Q: The target is the flagellar protein FliT from Halieaceae: MEKPPGSPGAPPGQRETAPATAEDVLAVYESLLVSTRTMLSRAKQGDWDALMERESRYVIDVEELVRLERNVVFDEQQRNRKADLLELILDNDIKIRNHLLARRDELGAMIGVNRRKSSLNRTYGPADAPAAPADGSADDS

The starting design is a 63-residue minibinder: MSASEVRRPLERALARRAIVRQFAGTVSPDEYARVEIAQLDALLEALGFVMTNGLGYPRRRRR

This is the structural model for those sequences.
Amino acid sequence: MEKPPGSPGAPPGQRETAPATAEDVLAVYESLLVSTRTMLSRAKQGDWDALMERESRYVIDVEELVRLERNVVFDEQQRNRKADLLELILDNDIKIRNHLLARRDELGAMIGVNRRKSSLNRTYGPADAPAAPADGSADDS
Amino acid sequence: MSASEVRRPLERALARRAIVRQFAGTVSPDEYARVEIAQLDALLEALGFVMTNGLGYPRRRRR
């Protein structure tokens, strides 16, 4: 009837969904490049919550892209375009990583400073204000 | 490591940070910093997965 179209006696080559083309996959790579630009902007602003929400979607999209392109044939120009897009995406990912590492190191240094201040002030006992700056160095780890 | 194995820790870290922010007057500065470090570690792990397991294979061929 209407559901089982198409395999037994019908010519093959069309299924329930059309297969992705190389141009479809390249368009996804271009979309990922835009996503990494947005993520890099969030990292530069220190908006880690927004970055995390975006990175969750990015991980899903990359996994789907890898699956999508498994059955796709690229010609030489398309492979070169893909390689160019991957380089740009990876450059942005590296910059995002560097921002994350810098902030992580800063927080680690802040924890070390707070512990040393508490140890030095044992005779006073009053709660000191937690004045450790968030922008400190990564000297604790 | 699959994408879901990376995504789930990201989502947990985001939820935990939202909870700690709700109780900002009751947690120590060290607890705030440790929660943020966990968030950053989750982001770093997810990014490393994408760079090596998602987009890195097959790598641009050697030049």
């Amino acid at each position: 009837m209407e559901k089982p179209p198409g395999s037994p006696g019908a010519p093959p080559g069309q299924r329930e969904t059309a297969p992705a083309t190389a141009e479809d996959v390249l368009a996804v790579y271009e979309s990922l490049l835009v996503s990494t630009r947005t993520m890099l902007s969030r990292a530069k602003q220190g908006d880690w919550d927004a970055l995390m929400e975006r990175e969750s979607r990015y991980v899903i999209d990359v996994e789907e892209l890898v699956r999508l392109e498994r059955n796709v044939v690229f010609d030489e120009q398309q492979r070169n375009r893909k390689a160019d897009l991957l380089e740009l995406i990876l450059d942005n990912d590296i910059k995002i990583r560097n921002h994350l590492l810098a902030r992580r190191d800063e927080l680690g240094a802040m924890i070390g400073v707070n512990r040393r201040k508490s140890s030095l002030n044992r005779t006073y006992g009053p709660a000191d204000a937690p004045a450790a700056p968030a922008d400190g160095s990564a000297d604790d780890s | 490591m699959s994408a879901s194995e990376v995504r789930r820790p990201l989502e947990r870290a985001l939820a935990r940070r939202a909870i700690v922010r709700q109780f900002a007057g009751t947690v120590s500065p060290d607890e705030y910093a440790r929660v943020e470090i966990a968030q950053l570690d989750a982001l770093l792990e997810a990014l490393g997965f994408v760079m090596t397991n998602g987009l890195g294979y097959p790598r641009r061929r050697r030049r």

Where do they meet?

A: The binder's second helix lies along a helical target surface, with L86 and L90 at one end, L100 midway and I111 at the other. Its first helix covers target D49, M52 and I60. All structures and outcomes here come from computation, not measurement.

Q: Is replacing binder residues with L10I and E36Y favourable for binding?

A: No, it is predicted to be strongly unfavourable. Binder L10 rests on target M52 and S56, while E36 hydrogen-bonds to target W48 and forms a salt bridge with target R103. Tyrosine cannot keep that charge pairing, which may matter, but the mutant has no reliable pose to inspect.

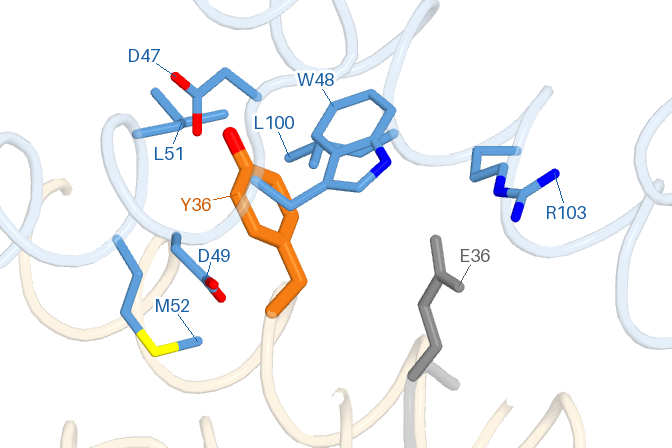
E36Y is overlaid on the earlier pose, with the old side chain gray, the new one orange, and target residues including W48 and R103 blue. Dashes in these pictures mark polar contacts in a single prediction; the discussion ignores those that don't recur across predictions.

Q: Which binds more tightly, the L14Q, D41E mutant or the running best?

A: Neither; they look equivalent in the prediction, so the starting design stays. Q14 keeps leucine's contact with target M52 but loses D49. E41, one carbon longer than aspartate, preserves the salt bridge to target R104.

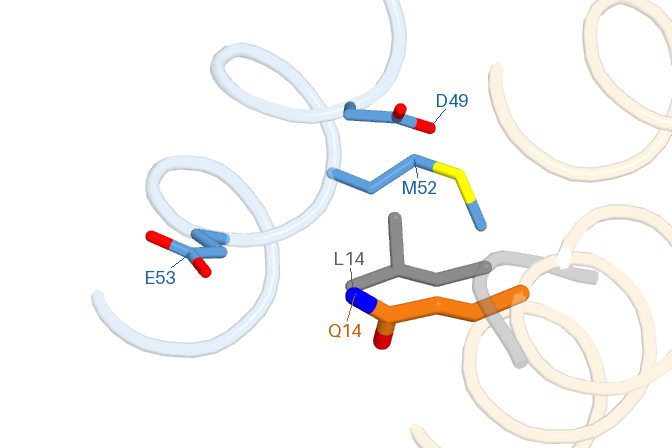
L14Q is shown beside target D49, M52 and E53.

Q: Would E36D with L47F outcompete the running best?

A: No, it is predicted to lose. The shorter D36 gives up the bonds to target W48 and R103, suggesting that reach matters as well as charge. F47 trades target R97 for M39, L51, E55, Y58 and L100, yet the broader packing does not rescue the pair.

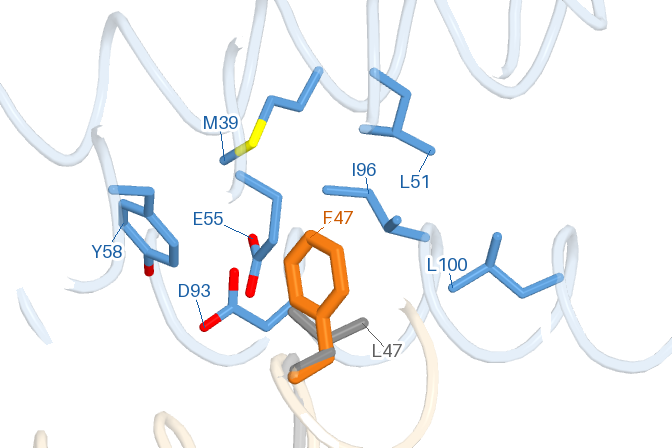
L47F is shown among target M39, L51, E55, Y58 and L100.

Q: Are R7L and A33L favourable together?

A: No, the computed result is far worse. In the running best, R7 lies against target I60 and A33 against target I111, in separate parts of the site. The mutant cannot be placed with confidence, so contacts do not explain the drop.

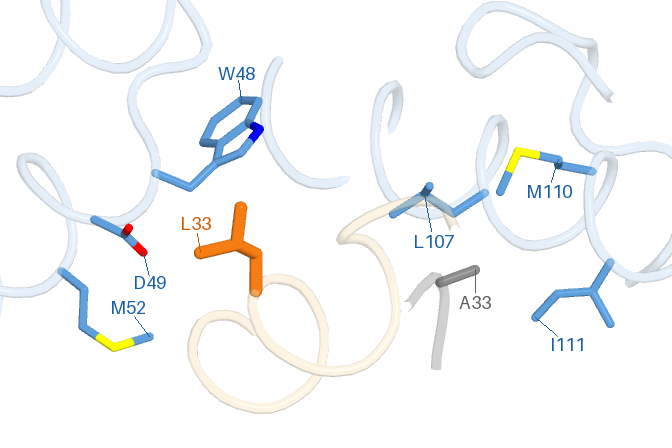
A33L is overlaid on the earlier pose near target L107, M110 and I111.

Q: Compare L40M plus M51K with the running best: which binds more tightly?

A: The running best, by a wide predicted margin. L40 nestles against target W48, R103 and R104, and M51 against target L90, D93 and I94. No dependable pose emerges; lysine's charge may sit poorly beside the nonpolar side chains.

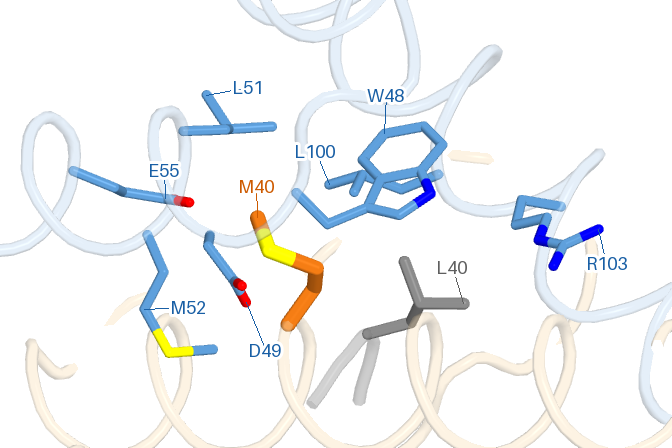
L40M is overlaid on the earlier pose near target W48, L100 and R103.

Q: Would a mutant with Q39H, L47V and L55D win the target?

A: No, it is expected to lose badly. H39 drops glutamine's hydrogen bond to target D49 and its contact with W48. V47 leaves target I96 and R97 but gains a backbone hydrogen bond to E55. D55 exchanges packing against target V62 and L86 for a salt bridge to K82, near the like-charged E69. Losing that hydrophobic contact is one plausible cost.

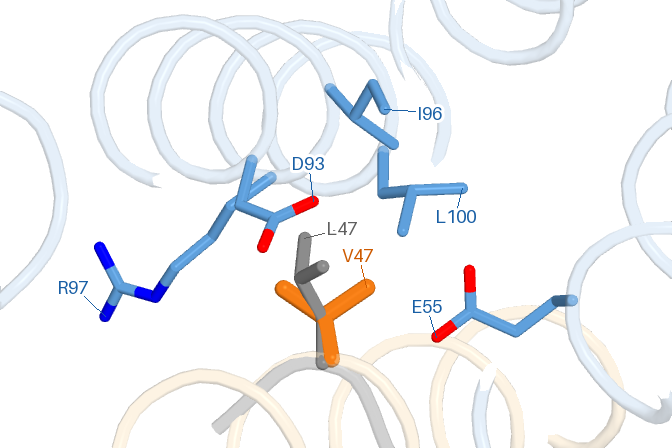
L47V is shown with target E55, D93, I96 and R97.

Q: Is A33N with L47Q a favourable change?

A: No, it is modelled as very unfavourable, with no trustworthy pose. A33 meets target I111, and L47 meets target D93, I96 and R97. Amides may be costly to bury there without hydrogen-bond partners.

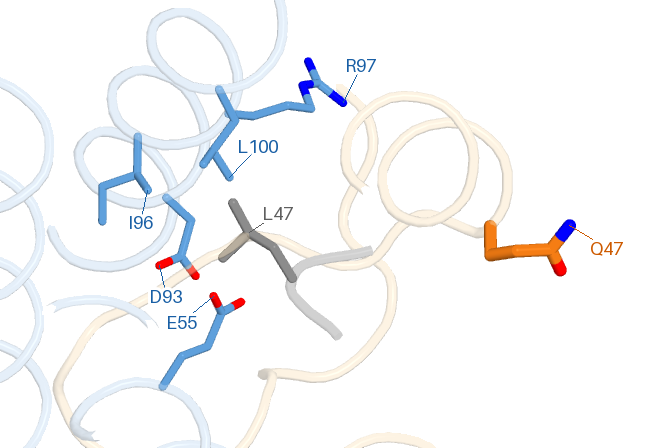
L47Q is overlaid on the earlier pose near target D93, I96 and R97.

Q: Which holds the target more tightly, L10M with E36L or the running best?

A: The running best is predicted to, by far. The mutant's placement is uncertain, including whether M10 still meets target M52. Leucine cannot make E36's polar bonds to target W48 and R103, a likely contributor.

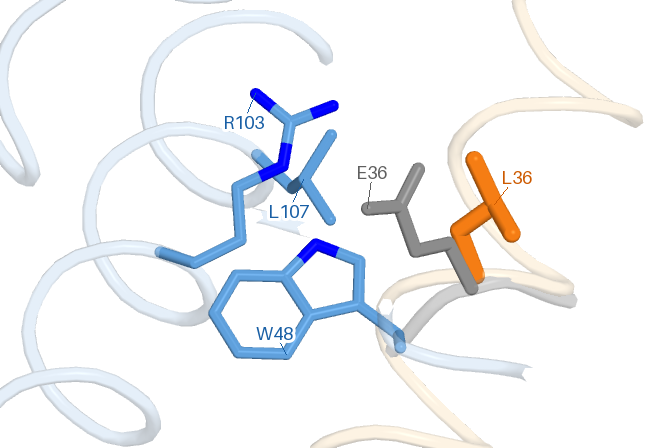
E36L is overlaid on the earlier pose beside target W48, R103 and L107.

Q: Would D30Y with M51N outcompete the running best?

A: No, it is predicted to fall far behind. D30 touches target I111 and hydrogen-bonds to N114, while M51 covers target L90 and I94. Without a credible new pose, either tyrosine's bulk or asparagine's short, polar side chain could be responsible.

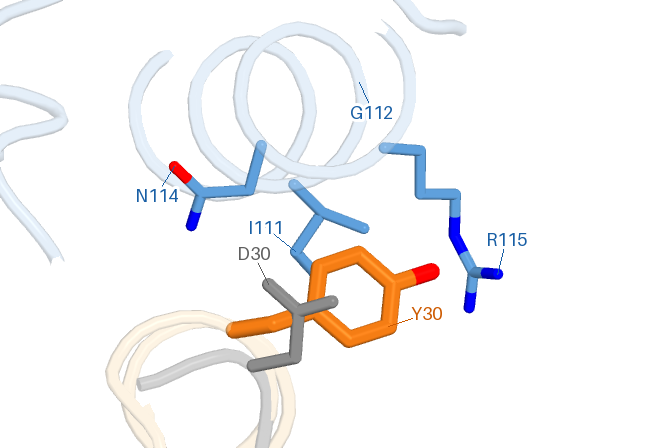
D30Y is overlaid on the earlier pose near target I111, N114 and R115.

Q: Is the combination R21K, E36K and L55Y favourable?

A: No, it is computed to be highly unfavourable, and its pose is unresolved. R21 pairs with target D49, and L55 contacts target V62 and L86. K36 would put a positive charge where E36 pairs with target R103, so repulsion is plausible, though no replacement is tested alone.

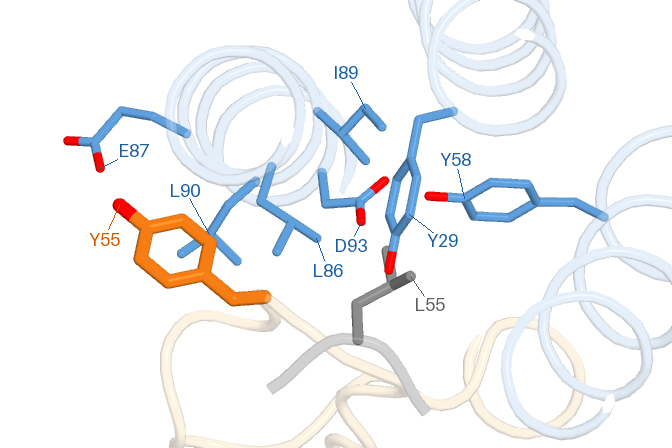
L55Y is overlaid on the earlier pose near target L86, I89 and L90.

Q: Compare A33R plus L55F with the running best: which binds more tightly?

A: The mutant does, in the prediction, and it becomes the running best. Where alanine meets only target I111, R33 also reaches L107 and M110, as arginine's long hydrocarbon stem allows. F55 keeps target V62 and L86 and adds I89 and L90, and binder Y57 gains target I94. Fuller hydrophobic coverage at both ends probably helps, but the credit cannot be divided.

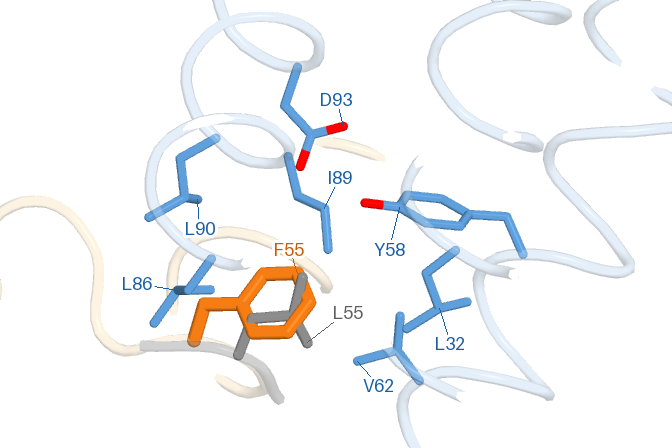
L55F is shown among target V62, L86, I89 and L90.

Q: Would adding R7L, L14Q and L47V outcompete that design?

A: Yes, it is predicted to, and all three carry forward. L7 keeps target S56 and I60 and adds the nonpolar V59. Q14 retains target M52 but not D49. V47 swaps packing against target D93, I96 and R97 for a backbone hydrogen bond to E55, which binder A46 now touches too. Each replacement appears in an earlier neutral or losing mutant, so the accompanying changes evidently matter.

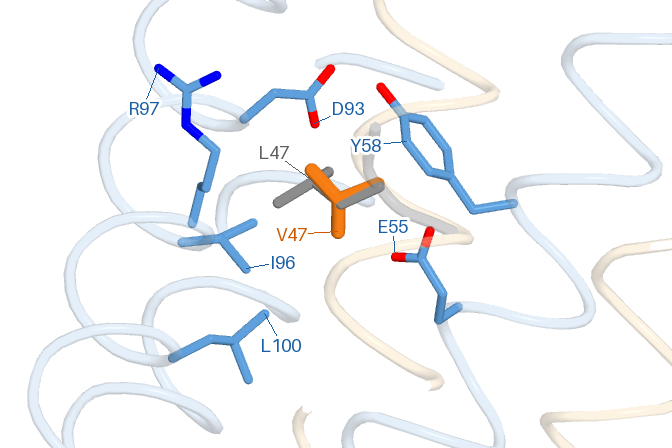
L47V is shown with target E55, Y58, D93 and I96.

Q: Are L10Q, D30L and Y57F favourable together?

A: No, the prediction is much worse, with no settled pose. The running best has L10 on target M52, D30 hydrogen-bonded to target N114, and loop residue Y57 on target L90 and I94. Polarity changes at all three, leaving the cause unclear.

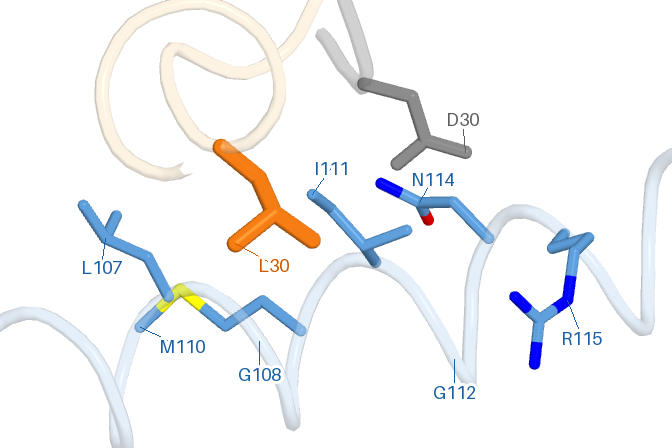
D30L is overlaid on the earlier pose near target I111 and N114.

Q: Which binds more tightly, the R17K, D30N, L44Q mutant or the running best?

A: Neither; they are modelled as about equal, and the running best stays. K17 keeps the salt bridge to target D49. N30 holds target I111 but loses N114, and Q44 holds target L101 but loses R97 and L100. The lost contacts, hydrogen bond included, seem dispensable in this combination.

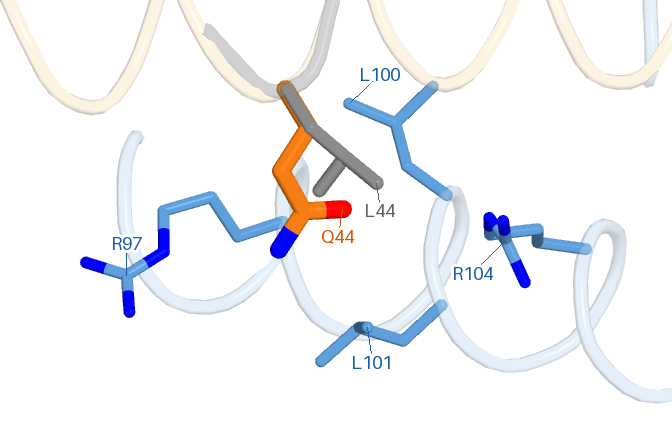
L44Q is shown with target R97, L100, L101 and R104.

Q: Would L7R, R33N and M51F together beat the running best?

A: No, a heavy loss is predicted. R7 and F51 keep their predecessors' partners, but N33 no longer reaches target M110. Binder V50 loses target V59 and V62, and binder Y57 loses target L90, although binder A3 gains contacts. The rigid ring at 51 may displace its neighbours.

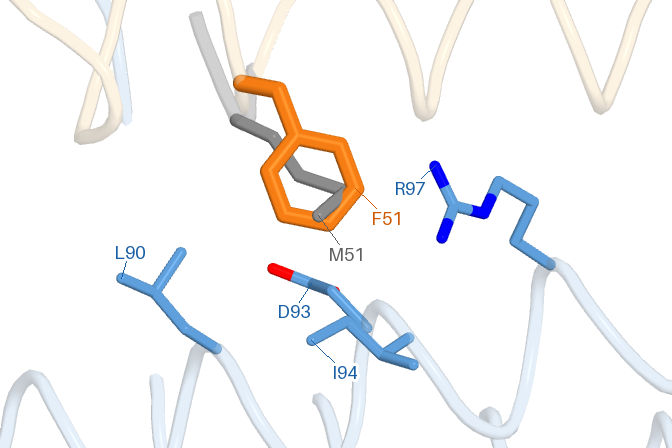
M51F is shown against target L90, D93, I94 and R97.

Q: Is D30W with R61F favourable?

A: No, it is predicted to be far worse and yields no reliable pose. Binder R61, in the loop, has no lasting target contact, whereas D30 sits against target I111 and N114. That makes tryptophan's bulk the likelier cause.

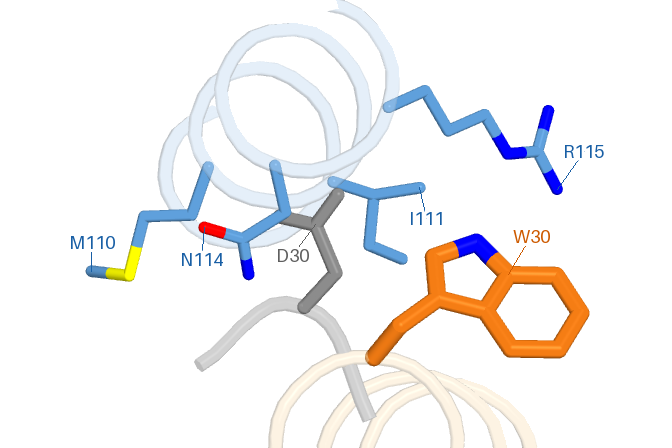
D30W is overlaid on the earlier pose near target M110, I111 and N114.

Q: Compare the A3R, D30E, Y57S mutant with the running best: which binds more tightly?

A: The running best, according to the prediction. R3 forms a salt bridge with target E63, which alanine only grazes, and binder F55 gains contacts. However, E30 loses target N114 and only brushes I111, while S57 gives up target L90 and I94. Binder I37 and M51 also shed packing, and the losses apparently outweigh the gains.

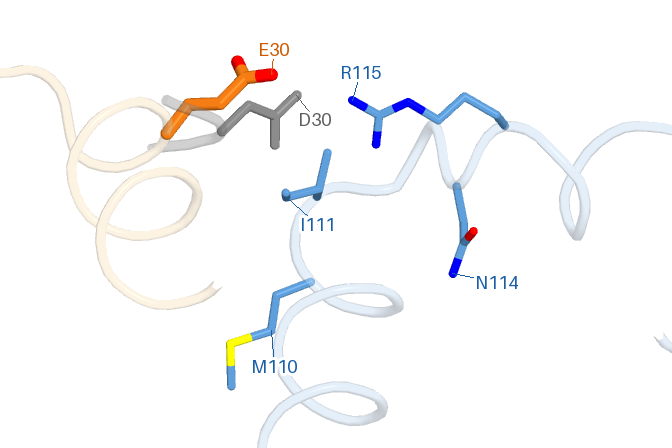
D30E is shown with target M110, I111, N114 and R115.

Q: Would T26R with M51L outcompete the running best?

A: No, it is expected to lose. Neither residue at 26 steadily engages the target. L51 keeps target L90, D93 and I94 and adds R97, but binder Y57 loses target L90 and I94, and binder V50 loses target V59. Despite gains elsewhere, branched leucine may suit its neighbours less than flexible methionine does.

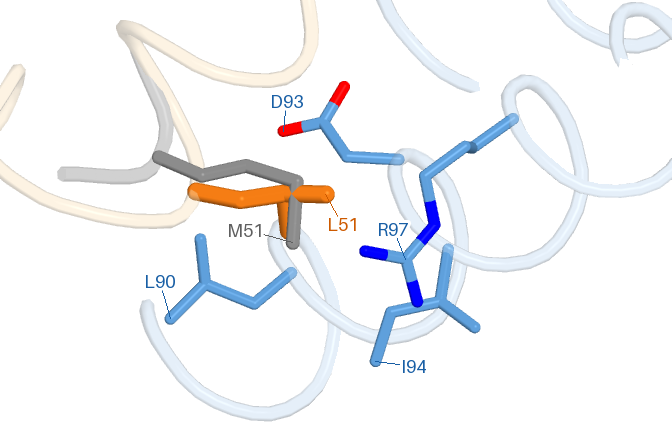
M51L is shown against target L90, D93, I94 and R97.

Q: Is A13D with M51V favourable?

A: No, it is computed to be strongly unfavourable. D13 still meets target M52, but brings a charge to that nonpolar side chain. The shorter V51 loses target I94, as does binder Y57, and binder L7 and F49 come away from target V59. Either replacement could contribute.

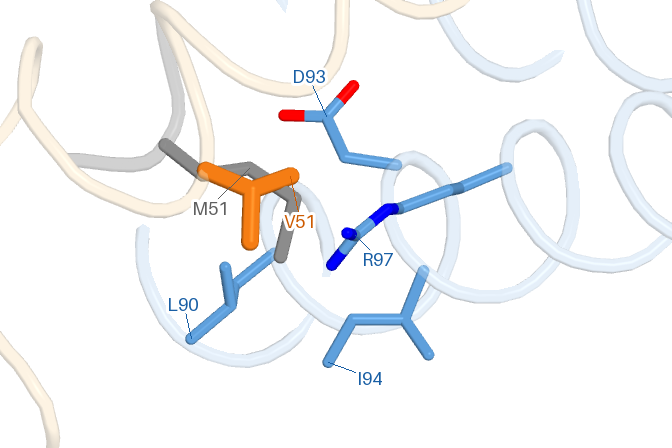
M51V is shown against target L90, D93, I94 and R97.

Q: Which design is best overall?

A: The one carrying R7L, L14Q, A33R, L47V and L55F, predicted to be far better than the start, with a confidently modelled interface: MSASEVLRPLERAQARRAIVRQFAGTVSPDEYRRVEIAQLDALLEAVGFVMTNGFGYPRRRRR

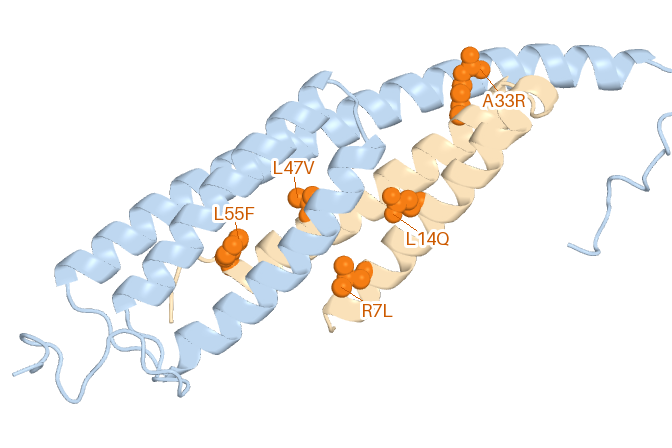
The final complex is shown with the target pale blue, the binder pale orange, and side chains that differ from the start as orange spheres.

Q: What does this target want from a binder?

A: The predictions favour a hydrophobic face on the second helix: binder L40, L43 and V50 along the middle, and M51 and F55, joined by loop residue Y57, around target L86, L90 and I94. They also favour a long R33 across target L107, M110 and I111, and nonpolar L7 together with compact V47. Polar anchors border this face: binder E36 with target W48 and R103, an acid at 41 with target R104, and Q39 and positive charges at 17 and 21 with target D49.

The replacements come in groups, so single-position lessons are inferences. Still, every mutant that alters binder E36, M51 or Y57 fares worse, and the predictions also argue against large side chains at 30, asparagine at 33 and aspartate at 55.